# Mutating a nanobody against UPF0310 protein FH748_06585

The target was UPF0310 protein FH748_06585, from Balneolaceae.

Target sequence: MNYWIIVASKDHMQDAKAGGFCQACHGKRWPLAKMNTGDGILFYSSKEKFSSGKSYQKFTAIGFVEDRVVYQPKINSDFNPYRRDIDFLDCEEVKIHPLLKKLHFVDNVNKWGYKLMNGFLEIDKHDFELIKSKMLTVH

Starting nanobody, numbered sequentially along the chain: QVQLVESGGGLVQSGDSLRLSCTASGRISGLANVGWYRQAPGKRRELVADIFIGGITDYADSVKGRFTISRDNTKDTVYLQMNSLKPEDTAVYYCNAYEVFDEAEYWGKGTQVTVSS

Predicted structure:
Amino acid sequence: MNYWIIVASKDHMQDAKAGGFCQACHGKRWPLAKMNTGDGILFYSSKEKFSSGKSYQKFTAIGFVEDRVVYQPKINSDFNPYRRDIDFLDCEEVKIHPLLKKLHFVDNVNKWGYKLMNGFLEIDKHDFELIKSKMLTVH
Amino acid sequence: QVQLVESGGGLVQSGDSLRLSCTASGRISGLANVGWYRQAPGKRRELVADIFIGGITDYADSVKGRFTISRDNTKDTVYLQMNSLKPEDTAVYYCNAYEVFDEAEYWGKGTQVTVSS
């Protein structure tokens, strides 16, 4: 089982969650093709709204890859992204800043964002479970 | 804003090589993905090759082994080396870049590649 972070604005993540899917790296196939059924997926949102907006810097969704291969839906536009279906969990959002020193993928707290610049990152089980534990805490 | 300028297109014969260049007129360093798309008349625009930070690359099956994408961040330039060109490679080739944190996409105006039999 592998674990992944996908970067998307919160509003694009909400559209994906409503549709039960994920997209990565602006609709590319190769990141999604690396995922296996049952892999853990975290969404990280640097911005609340796409293209522009206030800094958000939160984990905004969590789920697991469903048993369907990568597909490309026919959308009547010039944008035809690849998708992977996700079983999304109910969750709370979690700010990344309080976790930075505990996260294995963050090897320099002062440059923590560079690992996320490709929009797609494999992480270890420790980091996934740490973030998941904060997102699934019931209050 | 980033502006992308393609160069290196032209008319060649089957079996020839061409090298396309895409030069950014702004900062390229924050761009997650830079790549090449192509569109033949009457067809959908398709990914040809792209490159990410850290040297991750991906290629369309139809160009694997013939095309090579490379990135020089010191010159804000991405290259597409196209070898063993075929008539089916005839298309307008577009440079594309994507910045992940702002979800900003940039397109060049395209450069024509025509491969005659």
């Amino acid at each position: 089982m592998n674990y992944w972070i996908i970067v998307a604005s919160k509003d694009h993540m909400q559209d994906a969650k409503a549709g039960g899917f994920c997209q990565a790296c602006h609709g590319k196939r190769w990141p999604l093709a690396k995922m296996n059924t049952g892999d853990g997926i975290l969404f990280y949102s640097s911005k609340e709204k796409f293209s522009s907006g206030k800094s958000y810097q939160k984990f905004t969704a969590i789920g697991f890859v469903e048993d369907r291969v990568v597909y490309q839906p026919k959308i009547n536009s010039d944008f035809n992204p690849y998708r992977r279906d996700i079983d999304f969990l109910d969750c709370e959002e979690v700010k990344i800043h309080p976790l930075l020193k505990k996260l294995h993928f963050v090897d320099n707290v002062n440059k923590w964002g560079y690992k996320l610049m490709n929009g797609f990152l494999e992480i270890d089980k420790h980091d996934f479970e740490l973030i998941k534990s904060k997102m699934l805490t019931v209050h | 804003q980033v502006q992308l300028v393609e160069s290196g297109g032209g008319l060649v014969q089957s079996g020839d090589s061409l090298r396309l260049s895409c030069t950014a007129s702004g900062r390229i360093s924050g761009l997650a993905n830079v790549g090449w798309y192509r569109q033949a008349p009457g067809k959908r625009r398709e990914l040809v090759a792209d490159i990410f930070i850290g040297g991750i690359t991906d290629y369309a099956d139809s160009v694997k082994g013939r095309f090579t994408i490379s990135r020089d961040n010191t010159k804000d330039t991405v290259y597409l080396q196209m070898n063993s060109l075929k008539p089916e490679d005839t298309a307008v080739y577009y440079c594309n870049a994507y910045e992940v944190f702002d979800e900003a996409e940039y397109w060049g105006k395209g450069t024509q590649v025509t491969v005659s039999s």

All structures and binding outcomes here were computed predictions, and none was measured in an experiment.

## 1. V100→N

The mutation V100→N, in the binder's CDR3, scored far below the starting design. Valine had rested against target residues V7, M117 and G119, whereas asparagine found no lasting partner. The pose shifted, and the binder's neighbouring F101 left target V7, S46 and L116 for C25 and N118. A polar amide probably suited this largely nonpolar patch poorly.

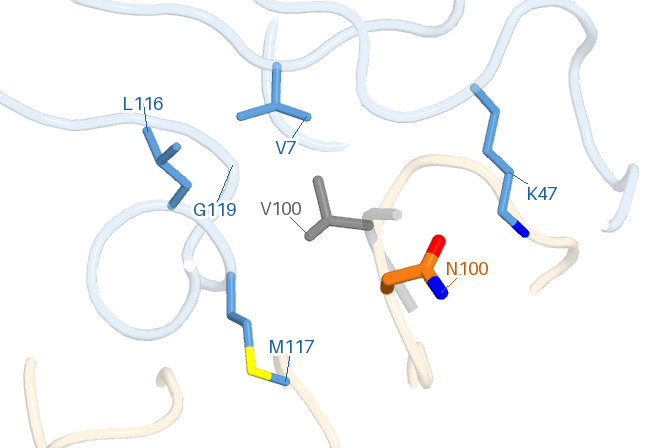
V100→N beside target V7, M117 and G119, with the old side chain in gray, the new one in orange and target residues in blue. Dashes in these pictures mark polar contacts in a single prediction; some don't hold up in repeat predictions, and the text doesn't count them.

## 2. Y98→T

Y98→T, also in CDR3, was expected to hurt binding severely. The tyrosine had lain against target H26, a contact that the much shorter threonine may have been unable to keep. The variant could not be placed reliably on the target, so its own contacts were unknown.

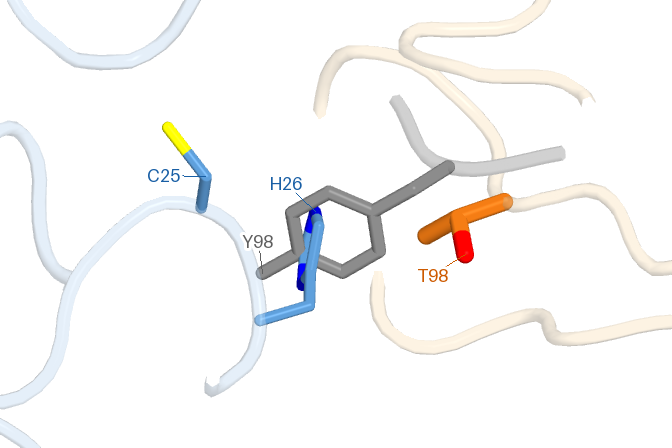
Y98→T with target C25 and H26.

## 3. F101→L

With F101→L in CDR3, the design scored below the start. Phenylalanine had touched target V7, S46, L116 and M117. Leucine kept the last two, added G113 and made a backbone hydrogen bond to S46, but lost V7. Among other rearrangements, the salt bridge from binder D102 to target K47 disappeared. Hydrophobic character alone was apparently no substitute for the broad, flat ring.

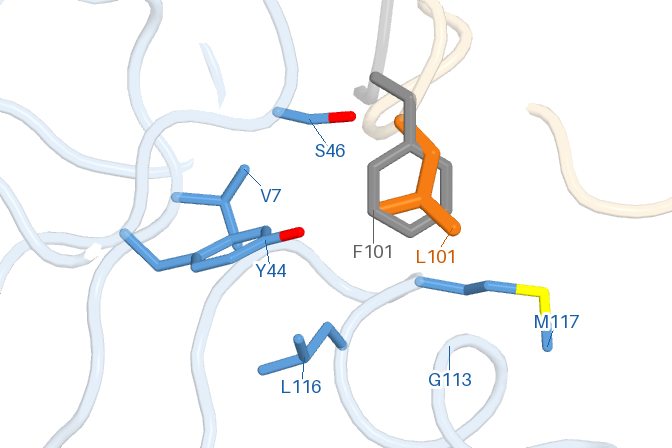
F101→L among target V7, S46, G113, L116 and M117.

## 4. E103→T

The CDR3 mutation E103→T scored above the start and was carried forward. Glutamate had formed hydrogen bonds with target S9 and H12 and touched F50, but it also sat near the like charge of target D11. Threonine instead lay against target K47, and its backbone hydrogen-bonded to that of S51.

The pose moved, bringing the binder's framework R44 against target K74 and its R45 against S77 and D78. Binder N33 lost its hydrogen bond to target K28, and binder V100 lost V7 and G119. Relief of charge repulsion, the new framework contacts, or both may have outweighed these losses.

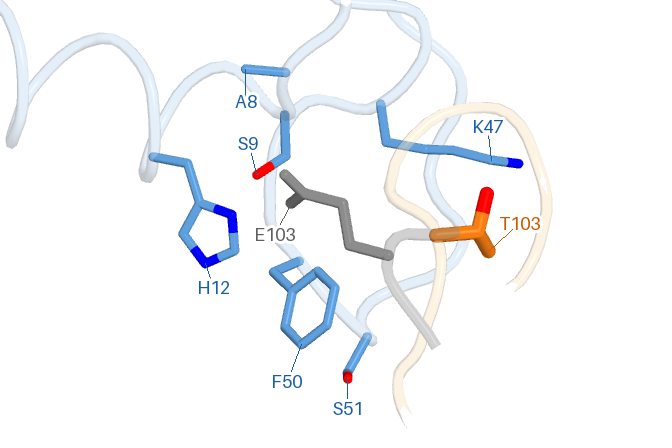
E103→T with target S9, H12, K47, F50 and S51.

## 5. A104→W

A104→W, in CDR3, fell far below the best design so far. Alanine had only grazed target F50 and S51, and the tryptophan variant yielded no dependable pose. Light contact need not imply spare room, and the large indole may not have fitted between loop and target.

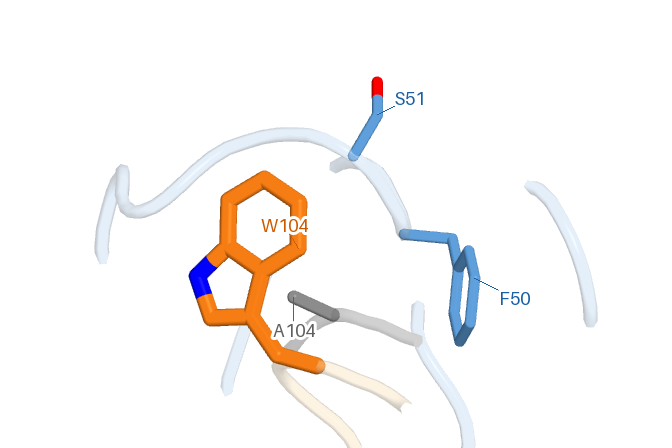
A104→W next to target F50 and S51.

## 6. Y98→Q

A large loss in predicted binding followed Y98→Q. In the best design so far, this tyrosine touched both H26 and F50 of the target; with glutamine, the arrangement of the complex was uncertain. Taken with the threonine result, this suggested that neither a short nor a longer polar side chain could stand in for an aromatic ring meeting two target rings.

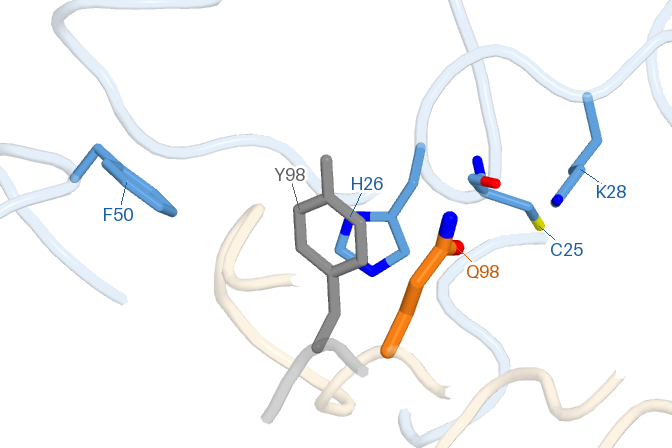
Y98→Q with target C25, H26, K28 and F50.

## 7. F101→W

F101→W was expected to hurt relative to the best design so far. Like phenylalanine, tryptophan contacted target S46, G113 and L116, but it exchanged M117 for Y44. Binder I53 and G54 gained contacts with target N118, while binder R45 lost D78. The larger ring seemed to sit differently in the site, and its extra surface did not pay off.

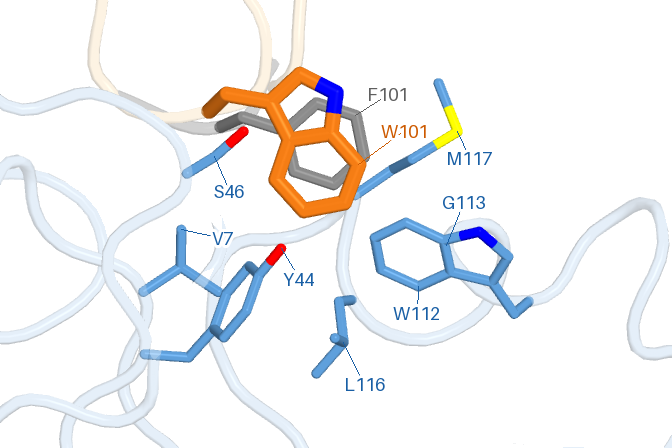
F101→W among target Y44, S46, G113, L116 and M117.

## 8. E105→W

The design carrying E105→W in CDR3 scored far below the best so far. Glutamate had lain against target F50. Although an aromatic neighbour can favor another ring, the tryptophan variant had no trustworthy placement. Excess bulk or loss of the charge could have been responsible, and there were no new contacts from which to judge.

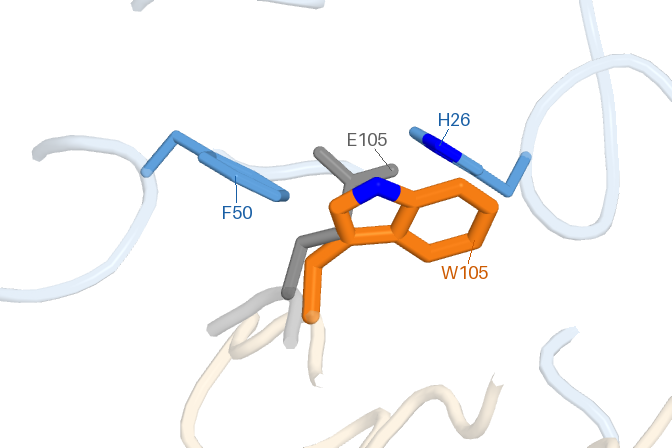
E105→W near target H26 and F50.

## 9. F52→Y

F52→Y, in CDR2, was expected to help, and it joined T103 in the best design so far. Tyrosine preserved the ring's contacts with target C25 and W30, reached N118 and formed a hydrogen bond to W30. The added hydroxyl probably supplied a polar interaction without sacrificing the existing aromatic fit.

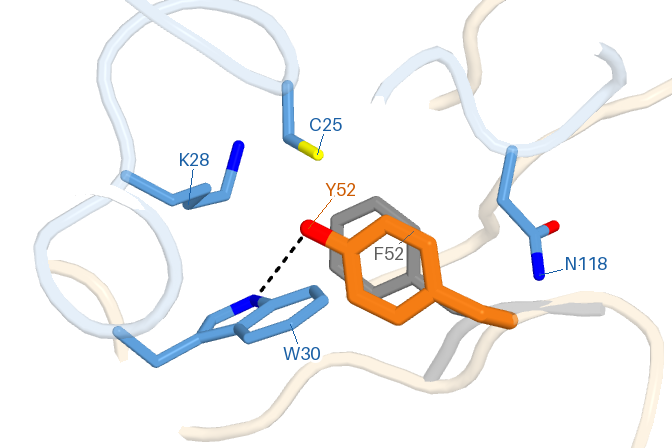
F52→Y with target C25, K28, W30 and N118.

## 10. Y52→L

Changing that residue again, Y52→L, scored far below the tyrosine design. Leucine still touched target W30 and N118, but lost C25 and the hydrogen bond to W30, and binder R45 parted from target D78. Both aromatic residues had reached C25, so the position appeared to need a ring, with the hydroxyl as a further benefit. Y52 was retained.

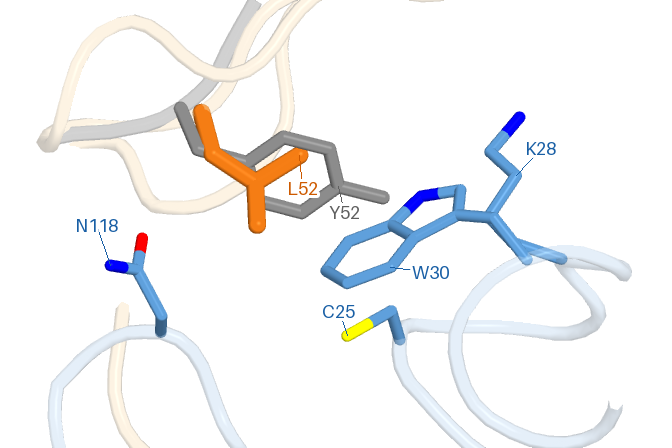
Y52→L with target C25, K28, W30 and N118.

## 11. D50→Q

The CDR2 mutation D50→Q was expected to hurt greatly. Aspartate had sat against target K28 and formed a salt bridge with it, while the glutamine variant could not be positioned with confidence. Loss of the charge pair was the likeliest cause, although this step also lengthened the side chain.

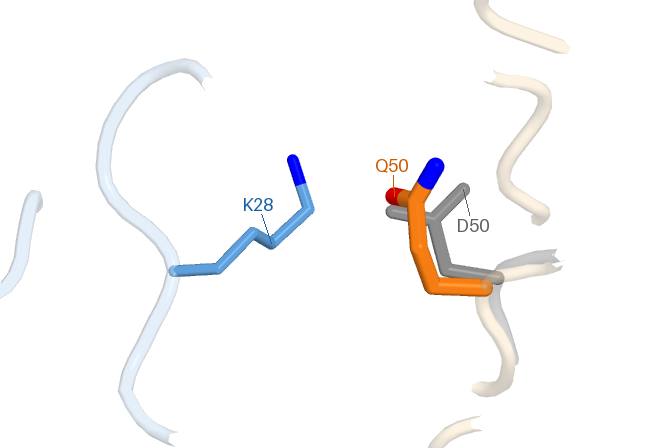
D50→Q beside target K28, with the variant laid onto the earlier design's pose.

## 12. F101→H

F101→H scored below the best design so far. There, phenylalanine contacted target V7, S46, G113, L116 and M117; histidine kept only S46 and M117. Binder R45 also lost target D78. The smaller, more polar ring presumably covered this hydrophobic surface less well.

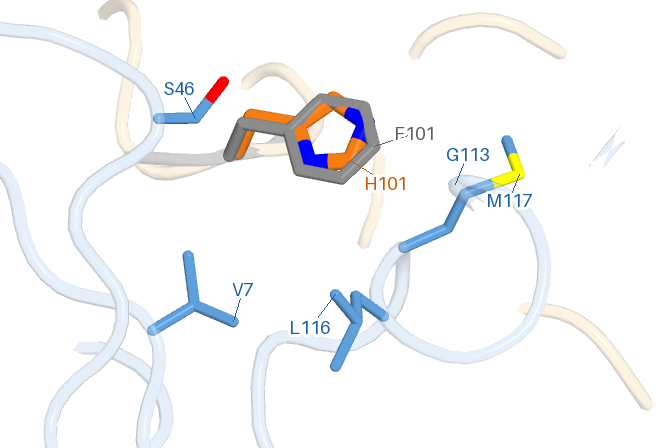
F101→H among target V7, S46, G113, L116 and M117.

## 13. G54→L

With G54→L in CDR2, the design scored above the previous best, and the mutation was kept alongside Y52 and T103. Glycine had made no persistent contact. Leucine lay against target Y114, K115 and N118, and its backbone hydrogen-bonded to N118 as binder I53 gave up such a bond. In CDR3, D102 traded hydrogen bonds to target S9 and H12 for packing against S9 and a backbone bond with S51. The gain plausibly came from giving the loop a side chain that could cover unused target surface.

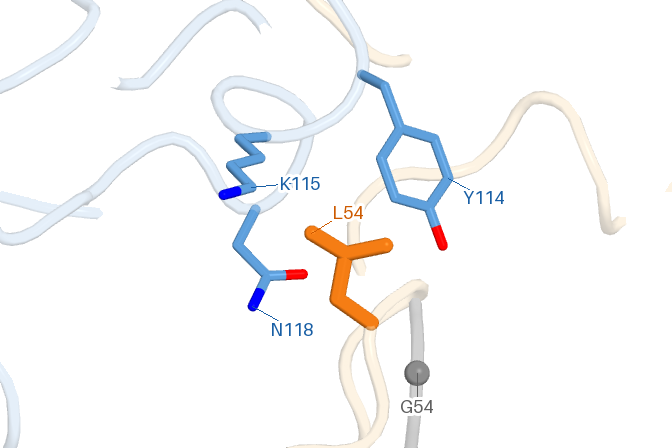
G54→L with target Y114, K115 and N118.

## 14. F101→S

F101→S was expected to hurt badly compared with the new best design. Phenylalanine's contacts with target S46, G113, L116 and M117 gave way to glancing ones with V7, S46 and K47. Binder D102 recovered its hydrogen bonds to target S9 and H12 but lost its backbone bond with S51. Serine probably left the hydrophobic site mostly empty, which would explain a heavier penalty than those for leucine, tryptophan or histidine.

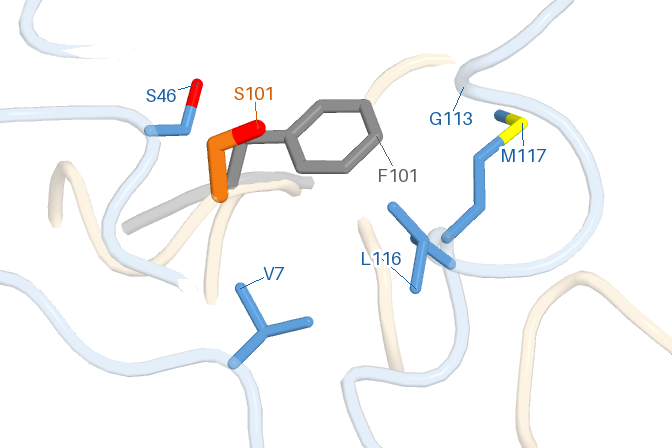
F101→S among target V7, S46, G113, L116 and M117.

## 15. D58→Y

D58→Y, in CDR2, scored far below the best design so far. Both aspartate and tyrosine touched target W30. Farther away, binder Y98 lost target F50, the backbone bond with target S51 passed from binder D102 to T103, and D102 gained hydrogen bonds to target S9 and H12. These contacts did not clearly explain so large a drop.

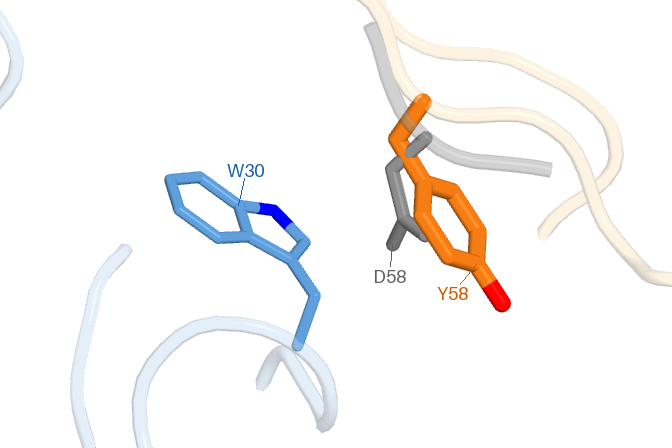
D58→Y beside target W30.

## The resulting design and what the target favored

The best design overall came from step 13 and carried F52→Y + G54→L + E103→T. It scored far above the start, and its interface was predicted with confidence.

Final sequence: QVQLVESGGGLVQSGDSLRLSCTASGRISGLANVGWYRQAPGKRRELVADIYILGITDYADSVKGRFTISRDNTKDTVYLQMNSLKPEDTAVYYCNAYEVFDTAEYWGKGTQVTVSS

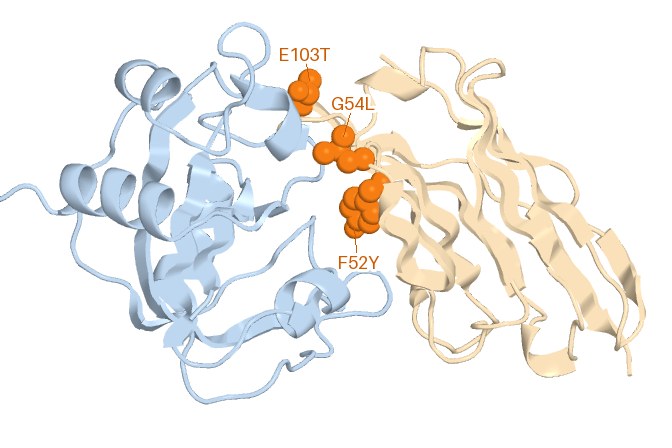
The final complex, with the target in pale blue, the binder in pale orange and the side chains from F52→Y + G54→L + E103→T as orange spheres.

In the binder's CDR2, the predictions favored an acidic D50 opposite target K28, an aromatic Y52 able to hydrogen-bond to target W30, and a hydrophobic L54 against target Y114, K115 and N118. In CDR3, they favored the ring of Y98 against target H26 and F50, nonpolar V100 by target M117, and F101 in the site lined by target S46, G113, L116 and M117. Neutral threonine was preferred at 103 to a glutamate near target D11. The framework extended the modelled interface, with Y37 and L47 meeting target K28, and R44 and R45 meeting the target loop around K74 and S77.

The predictions argued against removing the rings at binder positions 52 and 98, replacing the acid at 50 with glutamine, or putting a polar amide at 100. At 101, smaller, larger and more polar side chains all scored below phenylalanine. Large aromatics at 58, 104 and 105 were strongly disfavored, even though each position lay beside an aromatic target residue.